# Design review: an antibody Fv against a Kribbella lyase-family enzyme

The site on this target sets a mixed chemical problem. Broad, greasy tryptophan and proline surfaces lie close to acidic side chains, so a binder must cover nonpolar area and also answer negative charge. The target is a catechol 2,3-dioxygenase-like lactoylglutathione lyase family enzyme from Kribbella, and the sequence shown may be only one domain of it. The binder is an antibody Fv with a heavy and a light chain.

Target sequence: MTEQIPLSGVVLDAPDPRELAKFYRQLLGWEIVQDDENWAQLRGPAGSSKISIQREPHHRPPAWPSEPDRQQMQLHLDFEISDLGEAQQRAVSAGATVMDWQPQEEGVRIFADPVGHVFCLFLPGW

Starting design, heavy then light chain: VH: EVQLVESGGGLVQPGGSLRLSCAASGFDVSKYIIHWVRQAPGKGLEWVAGIFPGGGRIYYADSVKGRFTISADTSKNTAYLQMNSLRAEDTAVYYCARLGSKRFSGFGYWGQGTLVTVSS VL: DIQMTQSPSSLSASVGDRVTITCRASQFIYYNLLAWYQQKPGKAPKLLIYGASSLESGVPSRFSGSGSGTDFTLTISSLQPEDFATYYCQQLFDYPYTFGQGTKVEIK

Modelled complex:
């Protein structure tokens, strides 16, 4: 069989990697394993891809929903959770913003992290 | 198995009232938006109202605002449409519906419909 | 409100024909939040296509959807006797979740 290439992680842009790493630690319960001015990294449960944060002073918050004349999100993170209400309280307590437009809200809740990256918390099967 | 069953339709005079029920089984009504869609005889589909009992949100079409009230009783797993000040143009088959199971689905589950006739 | 306009309002076709129905939105429908339904007389609508192009489970592959933004198309590649029905599009981007006026497909 051809050996598969694993996805090692995703890298987010942010003006301050350390500050954004604290948000994801609180949101996800993951461990910060690198905490530098230009680069931070979180390690999740065994088998999870990593989340890293690279310093980008020109980072601009993307639009939600997408609009032609505004910054496109291009990517977003999806996290599976077991209860939307509890997950929303946790995200807001960590510093997330609940987005105004929430399509098909029964199973998905859409947020911006503190620097505007869009992410979703969703129930199994959604 | 997801099922929706409407009841409560009938003949009513203009200005009268009816309450429709949408009894759900196979899922918890508090976790989904229940929608009402109507269809006048020989006409197309018209979305009327929706309720998200677990989220406390309610939506109405302009044609029914102020006259219809949507509600739910989660202990009975049932949604209701209270229709007041009924008019001849409210004559229709009324369906309840729910989104399908896939992300970004349309209305994958429908009841059989209940007929409301508003006539003098 | 987002108005959905279907074309044509009715058509006559023979078994085996390729049938195309269009749906135009009065505003841009982001993320292809558009569904297609089939309805036979005396019955509730049946979901065929969601997300503009995704085929609902159990729906024959002769049905397909395409388009984005404001212009969407339902295609039946080879019409079968059971496909004579009325077809509706619906946007699910913004409340109220409006339907097109319908397209009746009749036997020629």
């Amino acid at each position: 069989m051809t050996e598969q290439i694993p996805l090692s992680g995703v890298v987010l842009d942010a003006p301050d990697p350390r500050e954004l790493a604290k948000f994801y630690r609180q949101l996800l319960g993951w461990e910060i394993v690198q905490d530098d001015e230009n680069w931070a990294q979180l390690r999740g449960p065994a088998g999870s891809s990593k989340i890293s944060i690279q310093r980008e002073p020109h980072h601009r918050p993307p639009a939600w929903p997408s609009e032609p004349d505004r910054q496109q999100m291009q990517l977003h993170l999806d996290f599976e959770i077991s209860d939307l209400g509890e997950a929303q309280q946790r995200a807001v307590s960590a510093g997330a913003t609940v987005m105004d437009w929430q399509p098909q809200e029964e199973g998905v809740r859409i947020f911006a992290d503190p620097v505007g990256h869009v992410f979703c918390l969703f129930l199994p099967g959604w | 198995e997801v099922q929706l069953v409407e009841s409560g339709g009938g003949l009513v005079q203009p200005g009268g009232s009816l309450r429709l029920s949408c009894a759900a089984s196979g899922f918890d009504v508090s976790k989904y938006i229940i929608h009402w869609v109507r269809q006048a005889p020989g006409k197309g589909l018209e979305w009327v109202a929706g309720i998200f009992p677990g989220g406390g949100r309610i939506y109405y079409a302009d044609s029914v605002k102020g006259r219809f009230t949507i509600s739910a009783d989660t202990s009975k797993n049932t949604a209701y449409l209270q229709m007041n000040s009924l008019r001849a143009e409210d004559t229709a088959v009324y369906y309840c519906a729910r989104l399908g199971s896939k992300r970004f689905s349309g209305f994958g589950y429908w009841g059989q419909g209940t007929l409301v006739t508003v006539s003098s | 409100d987002i108005q959905m306009t279907q074309s044509p309002s009715s058509l006559s076709a023979s078994v085996g024909d390729r049938v195309t129905i269009t749906c135009r939105a009065s505003q841009f429908i982001y993320y292809n939040l558009l569904a297609w339904y089939q309805q036979k007389p005396g019955k509730a609508p049946k979901l065929l296509i969601y997300g503009a192009s995704s085929l609902e489970s159990g729906v024959p592959s002769r049905f397909s959807g395409s388009g984005s933004g404001t212009d969407f198309t339902l295609t039946i590649s080879s019409l079968q006797p059971e496909d004579f029905a009325t077809y509706y599009c619906q946007q699910l981007f913004d409340y109220p979740y409006t339907f097109g006026q319908g397209t009746k497909v009749e036997i020629k």

Residues are numbered sequentially along each chain as shown, not by an antibody scheme. Every structure and every effect on binding described here is a computer prediction; nothing has been measured.

In the starting model, the heavy chain faces the target's Gln104, Glu105, Glu106 and Trp126, with heavy Arg57 and Arg103 forming salt bridges to target Glu105 and Asp78. The light chain covers target Trp64, Pro65, Ser66 and Trp101, largely with aromatic side chains. Each design below is compared with the best design so far.

1. The first substitution is heavy leucine 99 to tyrosine, in CDR-H3, and it is predicted to destabilize the complex. Leu99 rests against the target's Gln104 and Glu106. The model does not place Tyr99 reliably, so its new contacts are unknown. A plausible reason is size: tyrosine is much bulkier than leucine and may not fit the same space. The starting design remains the best design so far.

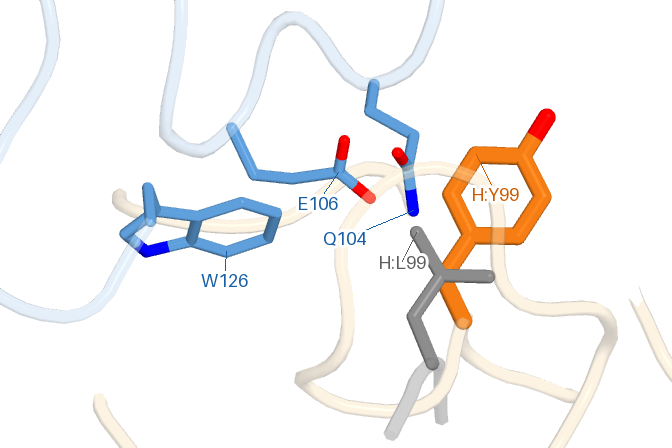
Heavy leucine 99 to tyrosine, near target Gln104, Glu106 and Trp126, with the old side chain in gray, the new one in orange and the target in blue. These views use one predicted model apiece and draw its polar contacts as dashes; the text counts only contacts that most of the models share.

2. Light tyrosine 31 to phenylalanine, in CDR-L1, is predicted to leave the stability of the complex about unchanged. Tyr31 lies against target Trp64, Pro65 and Trp101, and its side chain hydrogen-bonds to the backbone of target Ser66. Phe31 keeps the two tryptophans but loses the hydrogen bond and Pro65, which light Tyr30 now touches instead. The retained aromatic ring probably does most of the work here. The substitution is not carried forward.

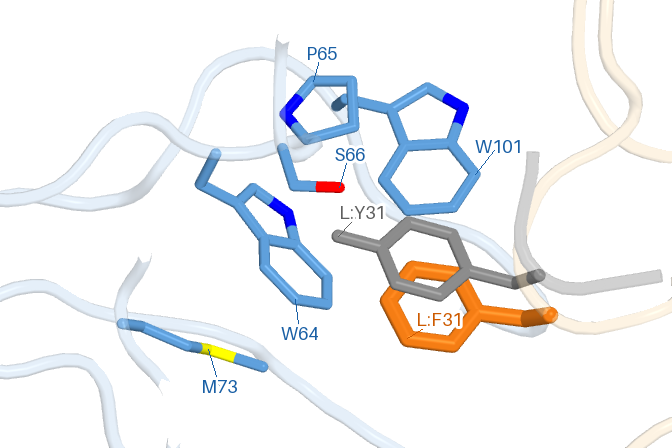
Light tyrosine 31 to phenylalanine, near target Trp64, Pro65, Ser66 and Trp101.

3. With heavy tyrosine 32 to valine, in CDR-H1, no clear change in stability is predicted. Tyr32 touches target Glu106 and Trp126; the smaller Val32 keeps only Glu106. Elsewhere, the model loses the salt bridge from heavy Arg103 to target Asp78 and contacts from heavy Leu99 and Ser105 to target Gln104, while light Phe93 gains target Pro65. Those losses would suggest a weaker complex, so the contacts do not explain the result. The best design so far keeps Tyr32.

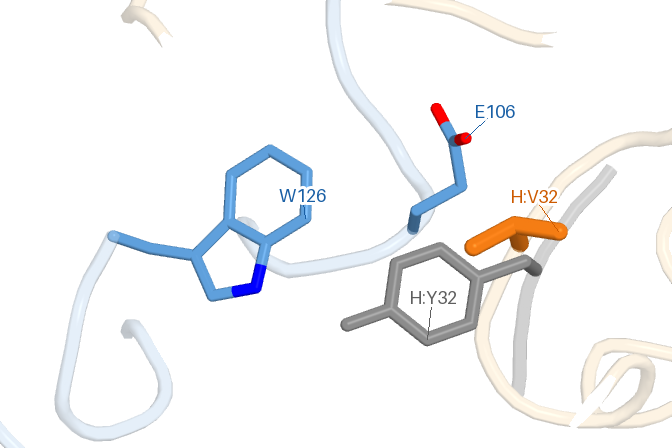
Heavy tyrosine 32 to valine, near target Glu106 and Trp126.

4. Light leucine 33 to phenylalanine, in CDR-L1, is predicted to stabilize the complex, and it is carried forward in the new best design so far. Leu33 touches only Trp101 of the target. Phe33 keeps that contact and adds target Pro103 and Gln104. The likely benefit is a larger, aromatic side chain that covers more of a largely nonpolar patch.

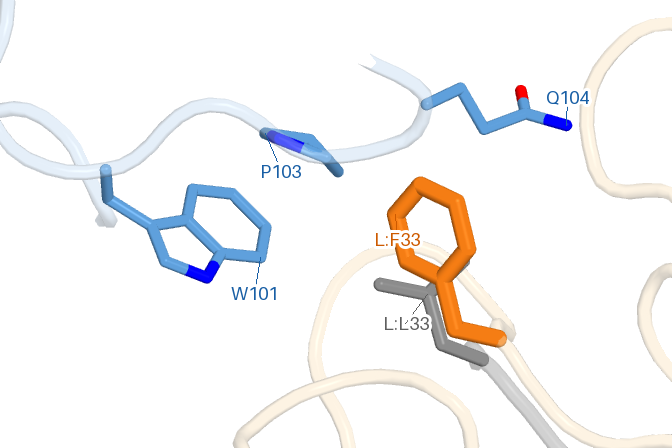
Light leucine 33 to phenylalanine, near target Trp101, Pro103 and Gln104.

5. The same position is changed again, from light phenylalanine 33 to asparagine, and this is predicted to destabilize the complex strongly. Phe33 covers target Trp101, Pro103 and Gln104, whereas Asn33 has no dependable position in the model. Asparagine is small and polar, so it probably cannot replace the nonpolar cover that phenylalanine gives beside a tryptophan and a proline. Phe33 stays.

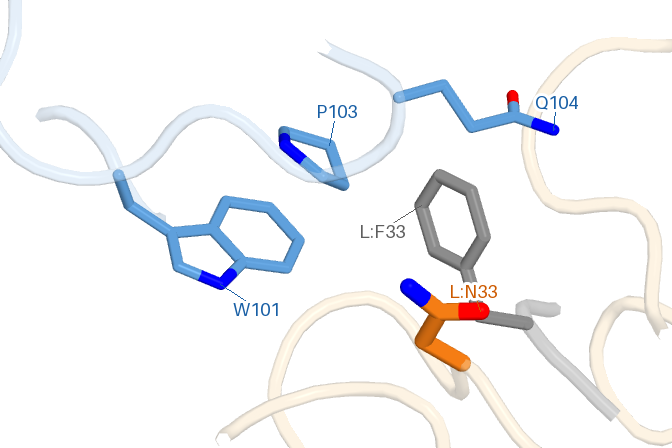
Light phenylalanine 33 to asparagine, near target Trp101, Pro103 and Gln104.

6. Heavy leucine 99 to aspartate is predicted to destabilize the complex. The leucine makes nonpolar contact with target Gln104 and Glu106; the aspartate brings a negative charge close to the negative charge of Glu106. Repulsion between the two is the likely reason. Leu99 is retained in the best design so far.

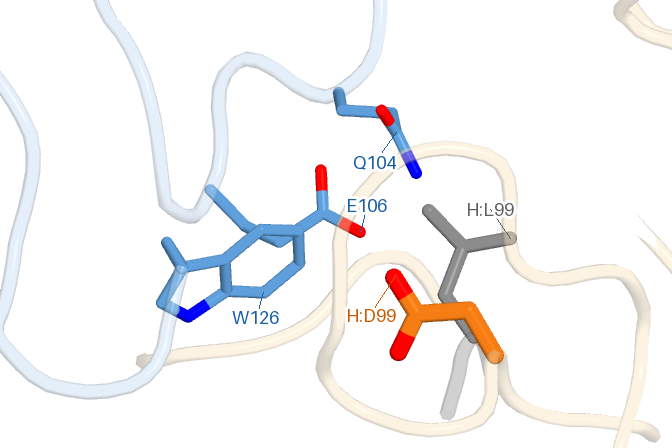
Heavy leucine 99 to aspartate, near target Gln104, Glu106 and Trp126.

7. This design combines two substitutions, heavy isoleucine 33 to arginine and heavy phenylalanine 104 to tyrosine, and together they are predicted to be strongly destabilizing. Ile33 lies against target Glu105 and Glu106, and its backbone hydrogen-bonds to Glu106. The backbone of Phe104 hydrogen-bonds to target Gln104. Neither new side chain is placed reliably. An arginine beside two glutamates looks favorable on charge alone, so the contacts give no clear reason, and the two effects cannot be separated. Neither substitution is kept.

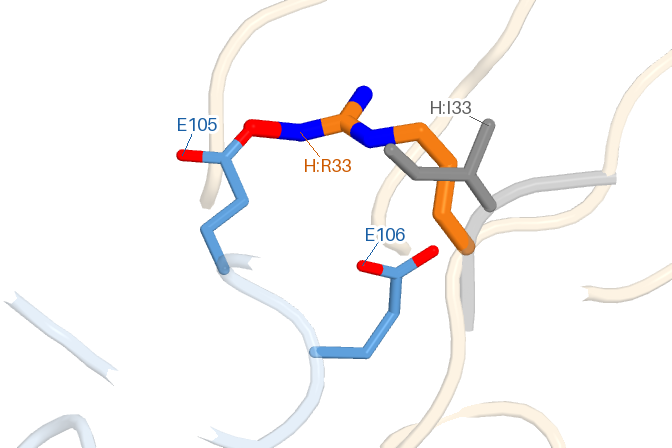
Heavy isoleucine 33 to arginine, near target Glu105 and Glu106.

8. Replacing heavy arginine 103 with leucine, in CDR-H3, is predicted to destabilize the complex. Arg103 forms a salt bridge with target Asp78 and lies along target Trp126. Leu103 touches target Gln104 instead, and heavy Leu99 and Phe104 lose their own contacts with Gln104. The probable cost is the positive charge, since leucine cannot answer an aspartate. The best design so far keeps Arg103.

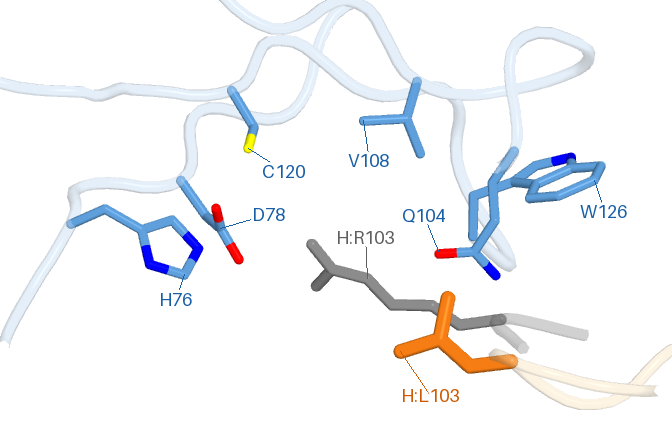
Heavy arginine 103 to leucine, near target Asp78, Gln104 and Trp126.

9. Light tyrosine 31 to phenylalanine returns, now alongside light Phe33, and again the predicted stability is essentially unchanged. This time Phe31 keeps all three of tyrosine's contacts, with target Trp64, Pro65 and Trp101, and loses only the side-chain hydrogen bond to the backbone of Ser66. That hydroxyl group therefore seems to add little that the prediction can detect. Tyr31 stays in place.

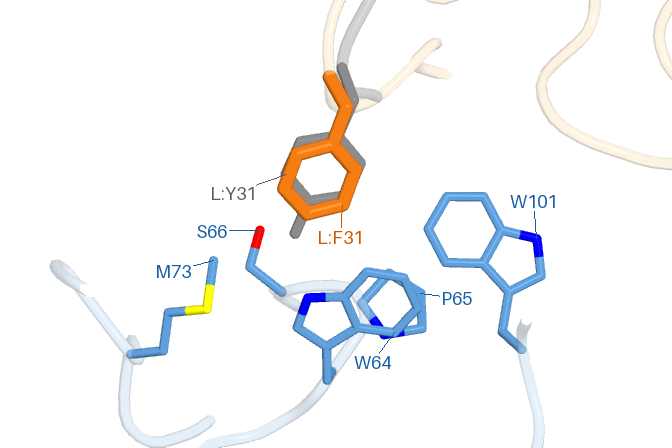
Light tyrosine 31 to phenylalanine alongside light Phe33, near target Trp64, Pro65, Ser66 and Trp101.

10. Heavy glycine 100 to phenylalanine, in CDR-H3, is predicted to stabilize the complex and becomes part of the best design so far. The direct contacts hardly account for this: both Gly100 and Phe100 make only marginal contact with target Trp126. The one recorded gain is next door, where heavy Ser101 now rests against Trp126. Phenylalanine may act indirectly, through the loop, but the model does not establish that.

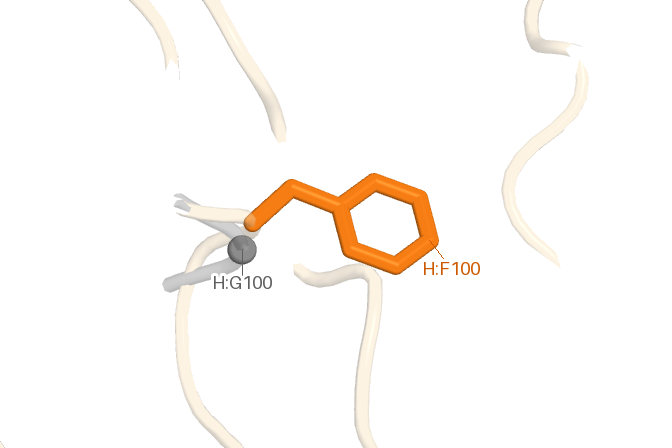
Heavy glycine 100 to phenylalanine, with no target residue close enough to be drawn.

11. Two substitutions, heavy serine 101 to glycine and heavy arginine 103 to serine, are predicted to destabilize the complex when made together. Gly101 has only a marginal hold on target Trp126, which Ser101 contacts more fully. Ser103 keeps a side-chain hydrogen bond to the backbone of Trp126 but loses arginine's salt bridge with target Asp78 and its contacts with Val108 and the Trp126 side chain. Loss of the positive charge is a likely contributor, though this pair cannot show each share. Both original residues stay.

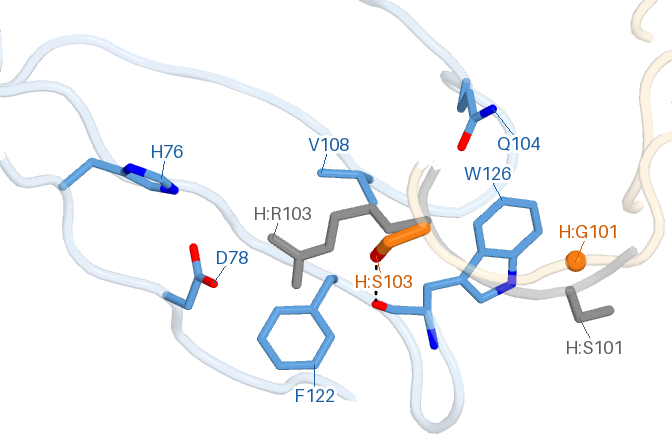
Heavy serine 101 to glycine and arginine 103 to serine, near target Asp78, Val108 and Trp126.

12. Heavy serine 101 to proline is predicted to be neutral for the stability of the complex. Serine and proline both rest against target Trp126, which fits the lack of change: at this position, a small side chain with or without a hydroxyl group appears to serve equally well. The best design so far keeps Ser101.

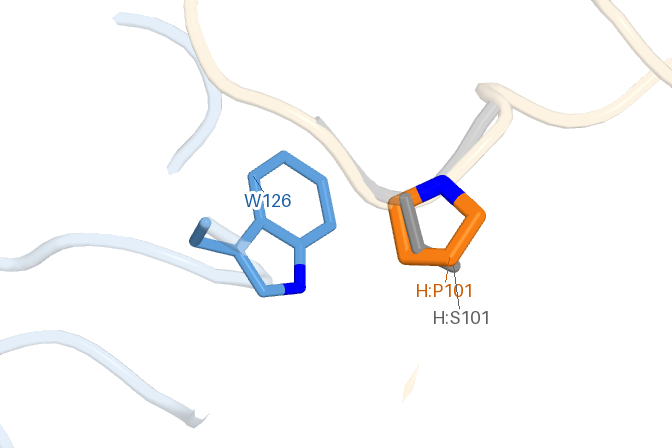
Heavy serine 101 to proline, near target Trp126.

13. Heavy tyrosine 32 to leucine is paired with light phenylalanine 93 to glycine, in CDR-L3, and the pair is predicted to destabilize the complex. Leu32 contacts target Glu106. Gly93 keeps the backbone hydrogen bond to target Trp101 but has no side chain to lie against it. Light Tyr30 shifts from target Ser66 to Pro65 and Trp101, and light Asp94 gains a hydrogen bond to Trp101. Losing the phenylalanine ring may matter, but the pair does not isolate it. Neither change is carried forward.

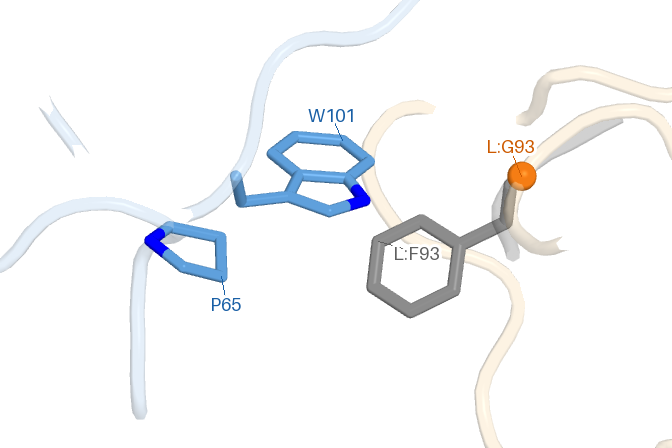
Light phenylalanine 93 to glycine, near target Pro65 and Trp101.

14. Heavy isoleucine 33 to glutamine, made alone, is predicted to destabilize the complex strongly. Ile33 covers target Glu105 and Glu106 and makes a backbone hydrogen bond to Glu106. The model gives Gln33 no trustworthy placement. Glutamine's polar side chain probably makes a poor substitute for isoleucine's nonpolar cover. Ile33 remains in the best design so far.

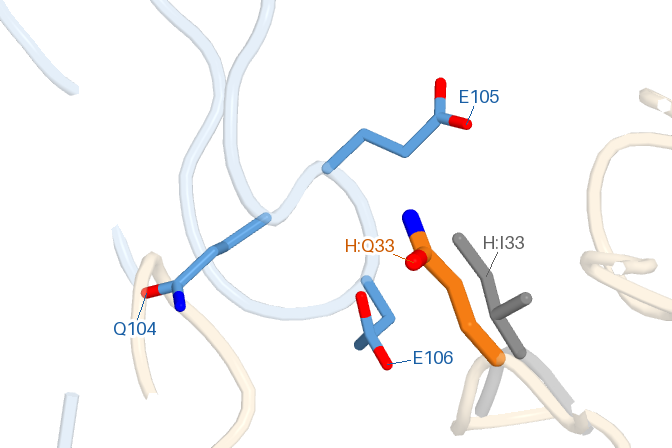
Heavy isoleucine 33 to glutamine, laid onto the earlier design's pose, near target Gln104, Glu105 and Glu106.

15. Heavy phenylalanine 52 to asparagine, in CDR-H2, and light tyrosine 31 to lysine form a pair that is predicted to be strongly destabilizing. Phe52 lies against target Glu105 and Glu106; Tyr31 covers target Trp64, Pro65 and Trp101 and hydrogen-bonds to the backbone of Ser66. Neither replacement is modelled with confidence. Each removes an aromatic ring from the interface, which may be the shared cause, but their separate costs are unknown. Both original residues stay.

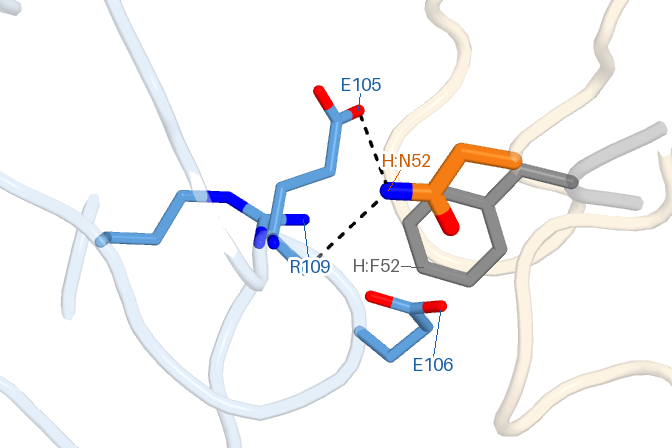
Heavy phenylalanine 52 to asparagine, near target Glu105, Glu106 and Arg109.

16. Heavy isoleucine 33 to tyrosine and heavy glycine 55 to arginine, made together, are predicted to stabilize the complex, and both are carried forward. Tyr33 still covers target Glu105 and Glu106, and trades the backbone hydrogen bond to Glu106 for a side-chain one to Glu105. Gly55 has no lasting target contact; Arg55 forms a salt bridge with Glu105, though it also sits close to the like charge of target Arg109. Heavy Tyr59 loses its hydrogen bond to Glu105. Added positive charge beside a glutamate is a reasonable explanation, but the pair cannot divide the credit.

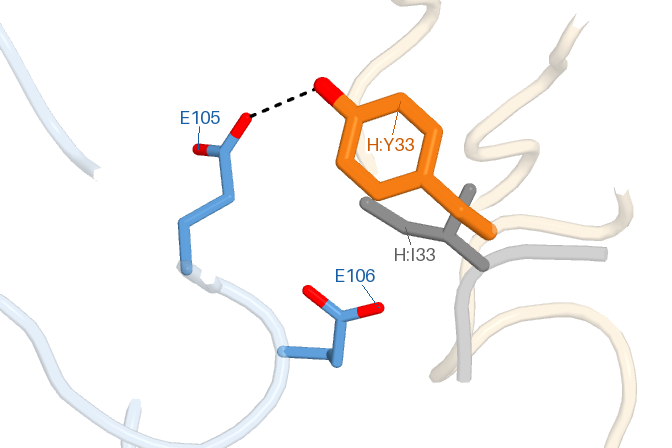
Heavy isoleucine 33 to tyrosine, near target Glu105 and Glu106.

17. Heavy lysine 102 to histidine and light phenylalanine 33 to arginine are together predicted to destabilize the complex strongly. Lys102 makes only marginal contact with the target, while Phe33 covers target Trp101, Pro103 and Gln104. Neither new side chain has a reliable position. Losing Phe33's nonpolar cover is the likelier problem, although histidine 102 is never tested alone. The best design so far is unchanged.

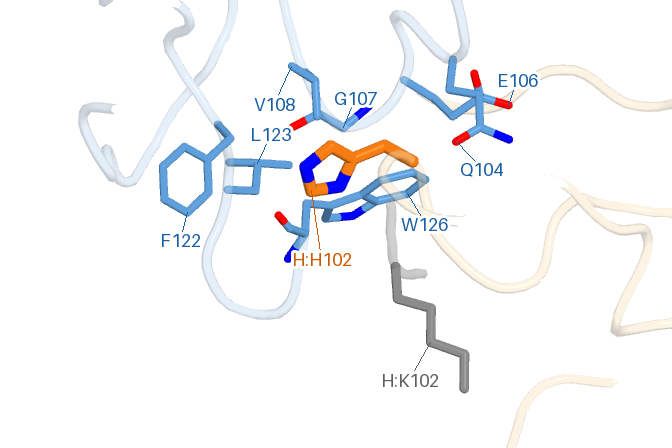
Heavy lysine 102 to histidine, laid onto the earlier design's pose, near target Gln104, Glu106 and Trp126.

The overall best is therefore the design with light Phe33 and heavy Phe100, Tyr33 and Arg55. It is predicted to be far more stable in complex than the starting design, and its modelled interface carries moderate confidence.

Final design, heavy then light chain: VH: EVQLVESGGGLVQPGGSLRLSCAASGFDVSKYYIHWVRQAPGKGLEWVAGIFPGRGRIYYADSVKGRFTISADTSKNTAYLQMNSLRAEDTAVYYCARLFSKRFSGFGYWGQGTLVTVSS VL: DIQMTQSPSSLSASVGDRVTITCRASQFIYYNFLAWYQQKPGKAPKLLIYGASSLESGVPSRFSGSGSGTDFTLTISSLQPEDFATYYCQQLFDYPYTFGQGTKVEIK

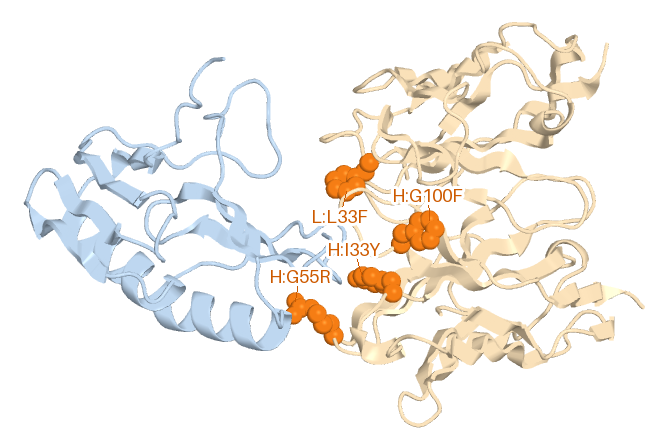
The whole final complex, with the target in pale blue, the binder in pale orange and the side chains that differ from the start as orange spheres.

What this target wants, as far as the predictions go, is aromatic cover on one side and positive charge on the other. On the light chain, position 33 favors phenylalanine against target Trp101, Pro103 and Gln104; leucine is weaker, asparagine much worse, and arginine fails in a pair. Position 31 favors an aromatic ring, with or without the hydroxyl group, while lysine there is tested only in a failing pair. Phe93 is worth keeping, with the same caution.

On the heavy chain, position 33 needs a side chain that covers target Glu105 and Glu106. Isoleucine serves, tyrosine does well alongside Arg55, and glutamine is strongly disfavored. Arg103 is best kept opposite target Asp78, since both designs without it are predicted to be weaker. Arg55 and Arg57 both answer Glu105, though Arg55 is not tested alone and Arg57 is never varied. Leu99 is preferred over both bulky tyrosine and acidic aspartate. Phe52 probably deserves protection, on paired evidence only. Phe100 helps for reasons the contacts do not show, and positions 32 and 101 tolerate valine and proline respectively.

The predictions advise against negative charge near Glu106, and against small or polar replacements for the side chains that cover the tryptophans and glutamates. Positive charge is not a cure-all either: it appears useful at the edge of the acidic patch, but arginine at heavy 33 or light 33 appears only in designs predicted to be much worse.